# Substitutions at the interface of a nanobody with a DUF2442 protein

The target is a DUF2442 domain-containing protein from Sphingobacteriaceae, and the binder is a nanobody of 123 residues.

Target sequence: MGIIEIKDIQFIGNSAMMLFLSNDRTFIVPLDKFEKIAQLDAEQRADYEVIDGDSLSFLAIDDIYSIYELMGL

Starting design: QVQLVESGGGLAQAGGSLRLSCAASGRISGTIPMAWFRQPPGKEREFVAAGIWGEGSTYYADSVKGRFTISRDNAKNTVYLQMNSLKPEDTAVYYCAALERNPNGRGEALEYWGQGTQVTVSS

The two are predicted to dock like this:
């Protein structure tokens, strides 16, 4: 938990997102509770940053999402 | 190269059960997520459940947690979706998918889909 970082993210349609983690595991985030993320178009989805390794930020969204929030922890 | 074929759909009563199967006819790594999505009438395709069997991980949409169970028969290269306590709102075409990381894309996975199987739940 303390050293797991987000390496990459990839979407599956508009209803799920894969997180690729620094421990070489994949986590799948259902987007039914992340409506702002679900509404991003393809260009907006690609325009993201990982902050401090554990927080996800999209240019199109003011909110910043921690890895723990995304994983439901 | 990977072909996915769904089966097991049909008509059920509310409160009933169905079990969907997804047979893969190509090589699929145990590290590639296998998932079920569904498309209700007049709606967009939505995530239902996924599993990553090399990792032992499963994932569910909130609307199906506690009612649906995704599983795999390792020997048969087949993924199942056990659907219990069915509701009319579960009526949809159910699709099996294999979801591969796209090494050349940001934001969009490589997706391999079956043709779908119809599930209809009457009240």
């Amino acid at each position: 938990m303390g050293i797991i970082e987000i390496k990459d993210i990839q979407f599956i349609g508009n209803s799920a997102m894969m997180l690729f983690l620094s421990n070489d595991r994949t986590f799948i985030v259902p987007l039914d509770k992340f409506e702002k993320i679900a509404q991003l178009d393809a260009e907006q989805r690609a325009d993201y940053e990982v902050i401090d390794g554990d927080s996800l930020s999209f240019l199109a969204i003011d909110d910043i999402y921690s890895i723990y929030e995304l994983m439901g922890l | 190269q990977v072909q996915l074929v769904e089966s097991g759909g049909g008509l059920a009563q509310a409160g009933g059960s169905l079990r969907l199967s997804c047979a893969a006819s190509g090589r699929i790594s145990g590290t590639i997520p296998m998932a079920w999505f569904r498309q209700p009438p007049g709606k967009e395709r939505e995530f239902v459940a996924a599993g990553i069997w090399g990792e032992g991980s499963t994932y569910y949409a909130d609307s199906v947690k506690g009612r649906f169970t995704i599983s795999r028969d390792n020997a048969k290269n087949t993924v199942y979706l056990q659907m219990n306590s069915l509701k009319p709102e579960d009526t949809a075409v159910y699709y099996c998918a294999a979801l591969e990381r796209n090494p050349n894309g940001r934001g969009e996975a490589l997706e391999y889909w079956g043709q779908g199987t119809q599930v209809t739940v009457s009240s």

The structures and binding effects described here all come from prediction, and none has been measured. Residues are numbered sequentially along each chain rather than by an antibody scheme.

The starting design lies across the target's strands. Its CDR3 follows the strand running from target D8 to I12, where binder G107 and A109 form backbone hydrogen bonds with target F11, binder R101 forms a salt bridge with target D8, and binder L99 rests on target I12 and M18. CDR2 meets target R25 to I28. The framework also takes part, with binder F37 against target I12 and binder F47 against target S15, A16, I28 and P30. Each design below is compared with the reference, the best design up to that point, which is initially the starting design.

(1) The modeled complex suggests that G to F at position 107 greatly loosens binding. In the reference, this CDR3 glycine pairs its backbone with target F11, whereas the variant has no reliable pose. A bulky ring may not fit where the two backbones approach so closely. The starting design remains the reference.

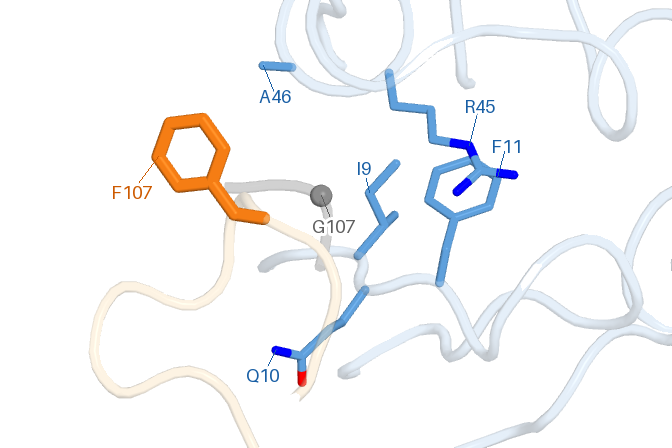
G to F at position 107 near target Q10, F11, R45 and A46, with the old side chain gray, the new one orange and target residues blue, as in all close-ups. Throughout, dashed lines are the polar contacts of just the one model drawn; the text counts only contacts that most of the models share.

(2) With E to G at position 55, N to R at position 102 and A to P at position 109, predicted binding worsens sharply. The original residues touch target R25 and T26, Q10, and F11 respectively, so CDR2 and CDR3 are disturbed together. No dependable pose emerges, the loss cannot be assigned to one substitution, and none is kept.

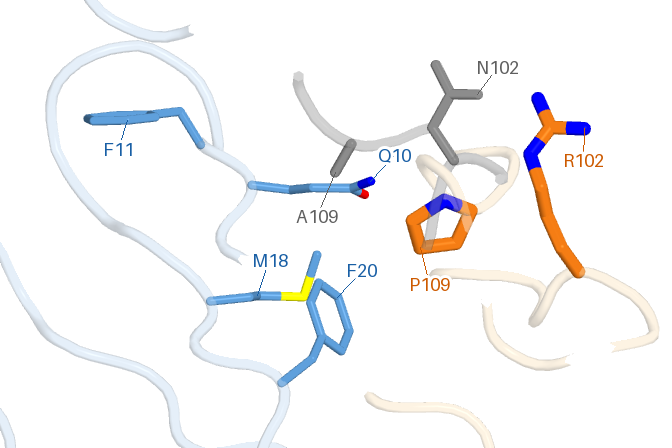
A to P at position 109 and N to R at position 102, laid onto the earlier design's pose, with target Q10, F11, M18 and F20.

(3) For R to Y at position 101, predicted binding stays about level with the reference. The CDR3 arginine forms a salt bridge with target D8 and touches target F20, but lies near the like charge of target K7. Tyrosine hydrogen-bonds to target D8 and lies against target D8, Q10 and F20. Added packing and relief from repulsion plausibly offset the lost salt bridge. The reference stands.

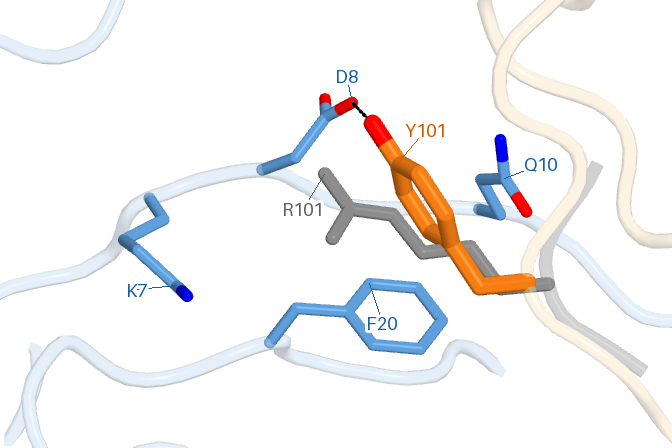
R to Y at position 101, with target K7, D8, Q10 and F20.

(4) Computationally, the binder carrying N to L at position 102 binds far less favorably than the reference, and its placement becomes uncertain. The asparagine hydrogen-bonds to target Q10 through its backbone, which leucine could also do, so the contacts do not explain the loss. Asparagine may help shape CDR3, and it is retained.

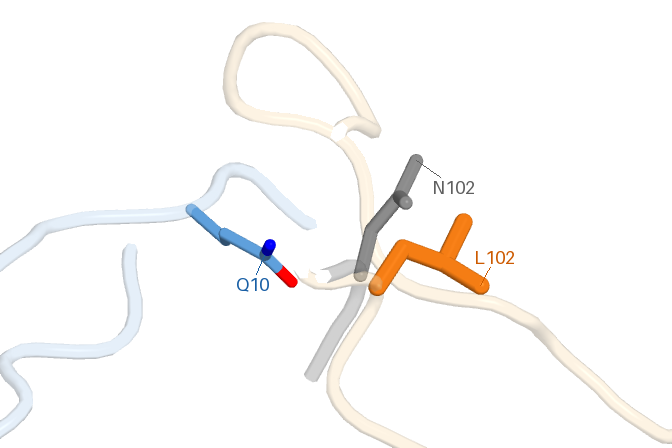
N to L at position 102, with target Q10.

(5) With A to P at position 109, predicted affinity improves. Proline has no amide hydrogen, and the alanine's backbone bond to target F11 disappears, but the ring settles on target I12 and M18. Binder W113 also reaches target I12, while binder E108 loses its salt bridge with target R45. Covering this hydrophobic patch, and perhaps stiffening CDR3, appears to outweigh the polar losses. This design becomes the reference.

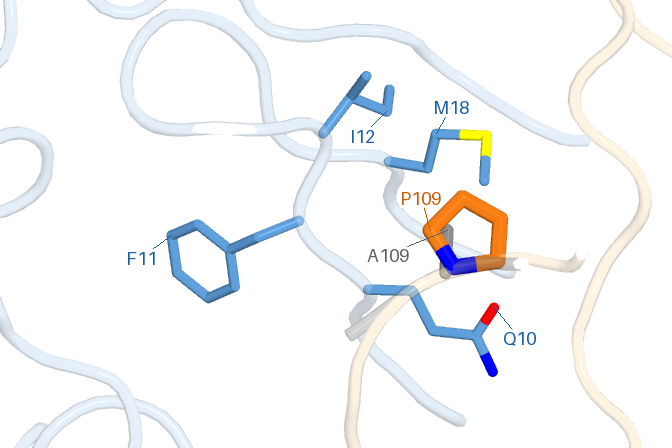
A to P at position 109, with target Q10, F11, I12 and M18.

(6) Modeling suggests that L to V at position 99 weakens binding severely. Both side chains touch target I12 and M18, but with valine, binder P109 shifts from target I12 to F11. The shorter, β-branched residue probably fills the patch less well, although the contacts only partly account for so large an effect. Leucine stays.

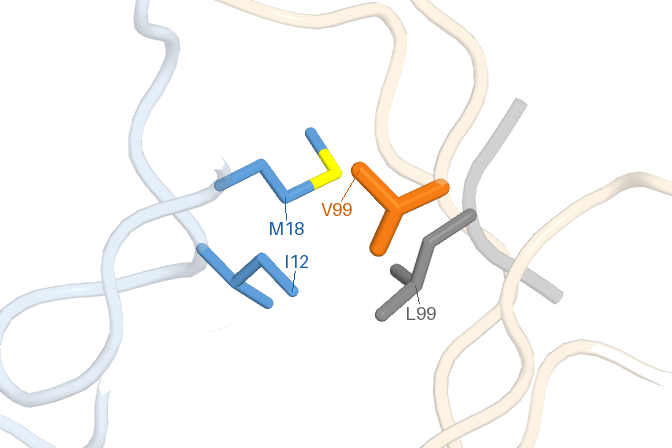
L to V at position 99, with target I12 and M18.

(7) Binding is predicted to worsen with G to S at position 54, L to V at position 99 and R to L at position 101. Position 54, in CDR2, has no stable contact either way. Binder L101 trades the salt bridge with target D8 for packing on target M18 and keeps target F20, while binder P109 again leaves target I12. The drop is smaller than with valine alone, hinting at some compensation, but the reference stands.

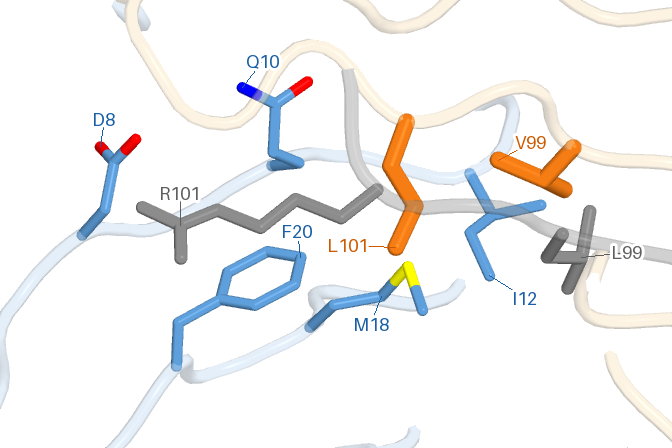
R to L at position 101 and L to V at position 99, with target D8, Q10, I12, M18 and F20.

(8) For P to A at position 33 with N to R at position 102, predicted binding deteriorates. In CDR1, alanine touches target M18 where proline touched target I28. Binder R102 lacks the backbone bond to target Q10, and its neighbor R101 loses both target D8 and F20. This part of CDR3 seems displaced, though either substitution could be responsible. Neither is carried forward.

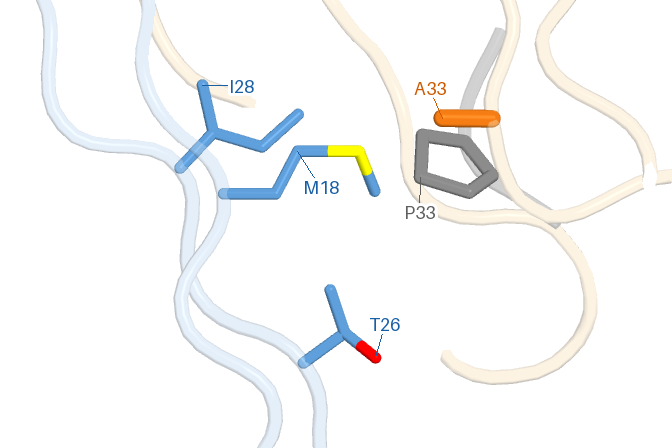
P to A at position 33, with target M18, T26 and I28.

(9) In the calculation, the binder carrying G to S at position 105 and G to P at position 107 binds much more weakly than the reference. Position 105 loses its faint contact with target Q10. Binder P107 preserves the backbone bond with target F11 and adds packing on target F11, R45 and A46, so these contacts do not explain the result. The loop may need conformations most accessible to glycine, and both glycines stay.

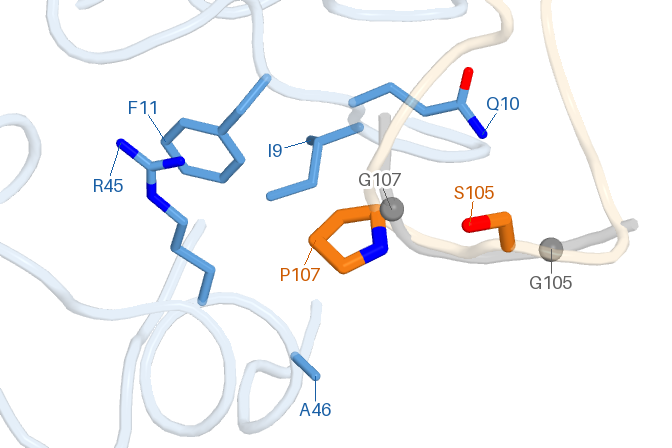
G to P at position 107 and G to S at position 105, with target I9, Q10, F11, R45 and A46.

(10) With R to S at position 101 and G to A at position 107, expected affinity falls steeply, and no credible pose is found. Serine is probably too short to span target D8 and F20 as arginine does, and even a methyl group might crowd the backbone pairing with target F11. The two effects cannot be separated, and the reference is unchanged.

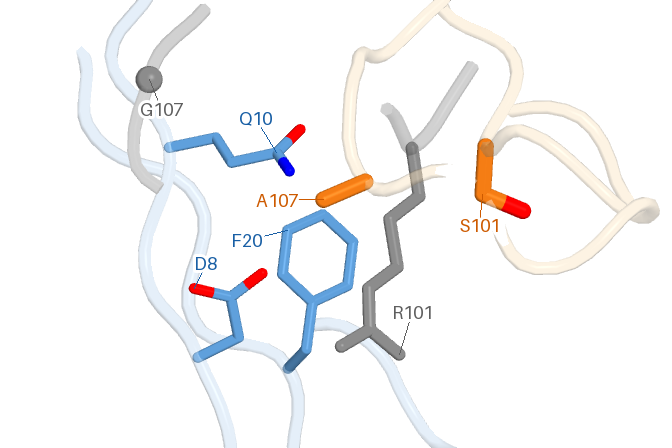
R to S at position 101 and G to A at position 107, laid onto the earlier design's pose, with target D8, Q10 and F20.

(11) The model indicates that I to F at position 52 with Y to F at position 59 greatly loosens binding. These CDR2 residues keep their packing, the first on target T26 and the second on target F27 and I28. However, binder positions 59 and 55 both lose their hydrogen bonds to the target T26 backbone. The larger residue at 52 may push the loop out of position. The pair is discarded.

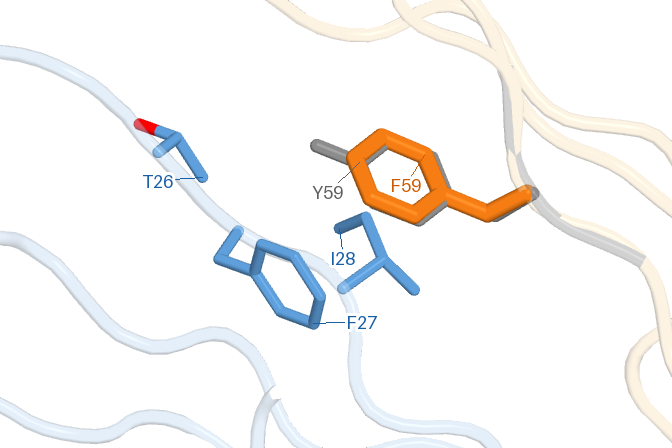
Y to F at position 59, with target T26, F27 and I28.

(12) Predicted binding improves with E to Q at position 55 and E to F at position 108. Glutamine keeps the glutamate's contacts with target R25 and the T26 backbone, adding a backbone hydrogen bond to target R25 and packing on target T26. Binder I52 also reaches target I28, whereas binder F108 only grazes target Q10, F11 and A42. The contacts point toward CDR2, but neither substitution is isolated. Both enter the new reference.

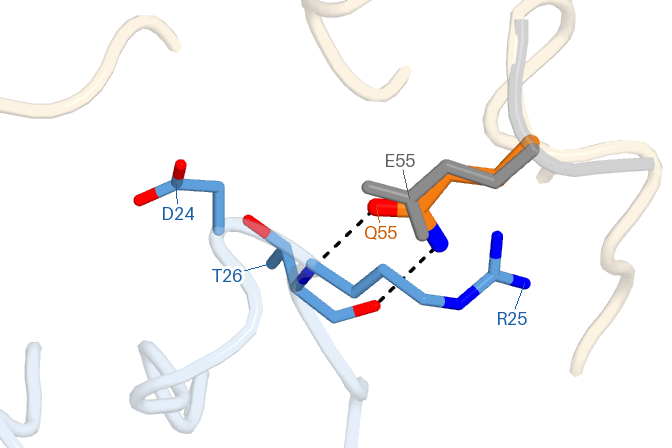
E to Q at position 55, with target D24, R25 and T26.

(13) For Y to F at position 59, predicted binding is essentially unchanged. Removing the hydroxyl removes its bond to the target T26 backbone, but the ring remains on target F27 and I28, and binder S57 gains a hydrogen bond to target R25. The hydroxyl seems dispensable here, which casts suspicion on F52, or on the combination, in design 11. The reference keeps tyrosine.

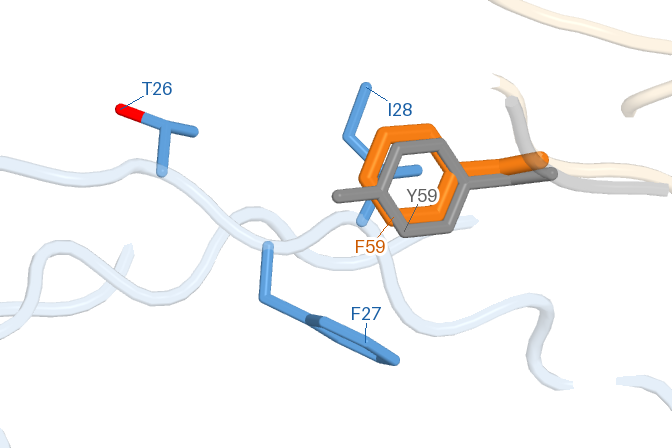
Y to F at position 59, with target T26, F27 and I28.

(14) Computationally, the binder carrying R to M at position 101 and G to N at position 107 binds far worse than the reference. Methionine touches target M18 instead of D8 and F20, and asparagine loses the backbone pairing with target F11. Binder N102 releases target Q10, and binder R106 takes over the salt bridge with target D8. CDR3 appears to have rearranged, and neither substitution is kept.

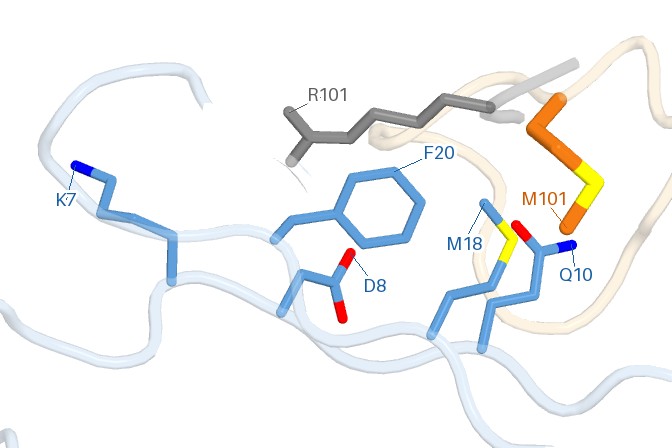
R to M at position 101, with target K7, D8, Q10, M18 and F20.

(15) With Q to N at position 55, predicted affinity drops sharply. Asparagine offers the same amide on a side chain one methylene shorter, yet it merely brushes target R25, and the hydrogen bonds to target R25 and T26 are gone. Binder I52 also loses target I28. Reach therefore seems to matter here, and glutamine stays.

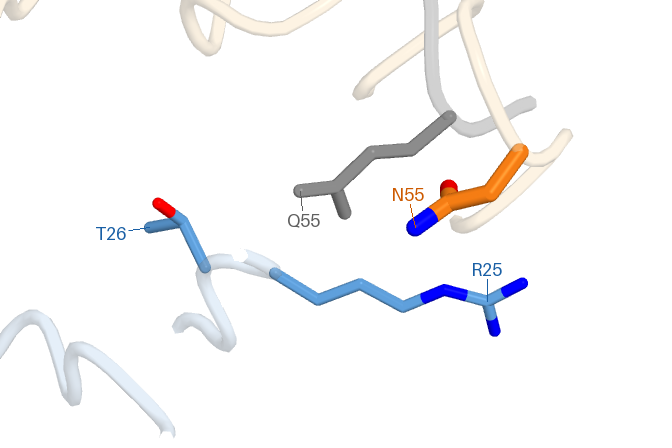
Q to N at position 55, with target R25 and T26.

(16) The modeled complex suggests that G to S at position 30, R to Y at position 101 and F to Q at position 108 together tighten binding. Position 30, in CDR1, has no lasting contact before or after, and position 108 remains peripheral. Tyrosine again replaces the salt bridge with a hydrogen bond to target D8 and packs against target D8, Q10 and F20. Because it made little difference alone in design 3, the gain cannot be credited to it specifically. All three pass into the new reference.

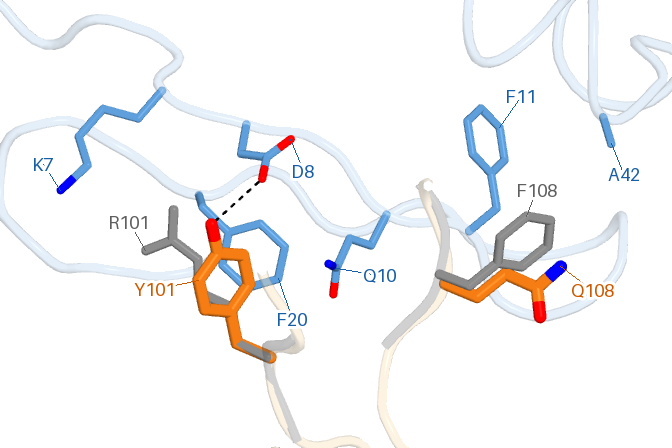
R to Y at position 101 and F to Q at position 108, with target K7, D8, Q10, F11, F20 and A42.

(17) Predicted binding holds with Y to I at position 59. Isoleucine gives up the hydrogen bond to target T26, keeps the packing on target F27 and I28, and extends it to target P30. Together with design 13, this suggests that hydrophobic contact matters more here than a hydroxyl or an aromatic ring. The reference is retained.

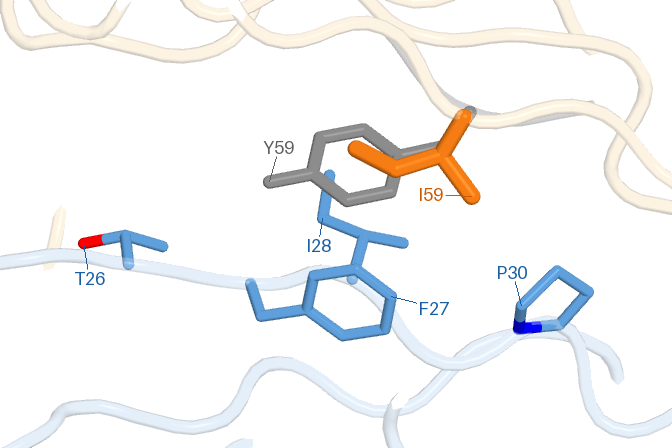
Y to I at position 59, with target T26, F27, I28 and P30.

(18) For Y to I at position 101, Q to L at position 108 and P to F at position 109, predicted binding deteriorates greatly, leaving no trustworthy pose. Isoleucine cannot supply the tyrosine's hydrogen bond to target D8, and phenylalanine may overfill the proline's place against target Q10, I12 and M18. These explanations remain untested individually, and the reference stands.

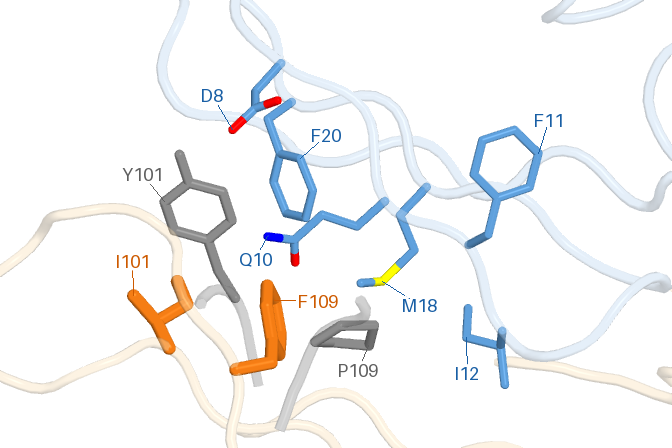
P to F at position 109 and Y to I at position 101, laid onto the earlier design's pose, with target D8, Q10, F11, I12, M18 and F20.

The best design overall is design 16, which differs from the start by S30, Q55, Y101, Q108 and P109. It is predicted to bind far better than the starting design, and its interface is modeled with confidence.

Final design: QVQLVESGGGLAQAGGSLRLSCAASGRISSTIPMAWFRQPPGKEREFVAAGIWGQGSTYYADSVKGRFTISRDNAKNTVYLQMNSLKPEDTAVYYCAALEYNPNGRGQPLEYWGQGTQVTVSS

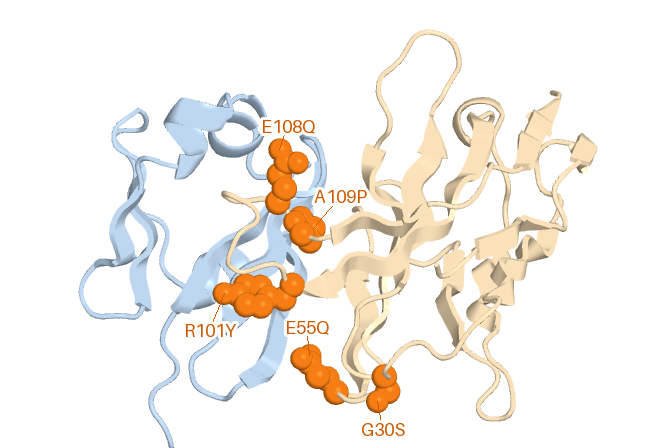
The final complex, with the target pale blue, the binder pale orange and the side chains that differ from the start as orange spheres.

The predictions favor a binder that covers the hydrophobic face of the target's strands and hydrogen-bonds along their edges. Target I12 and M18 are best served by leucine at binder position 99 and proline at 109, with framework F37 and W113 also on target I12. Binder F47 and a hydrophobic residue at 59, whether tyrosine, phenylalanine or isoleucine, cover the region around target I28. Position 101 suits a large side chain, arginine or tyrosine, that can both bond to target D8 and lie on target F20. Position 55 suits a polar side chain long enough to reach the target T26 backbone, with glutamine present in the best design. Binder N102 and G107 hold the CDR3 backbone against target Q10 and F11.

The predictions disfavor shortening the side chains at 55 or 99 and replacing N102 or G107, since every design that does so fares worse, although several carry other substitutions too. Phenylalanine at 52 or 109 also warrants caution, on evidence from combinations only.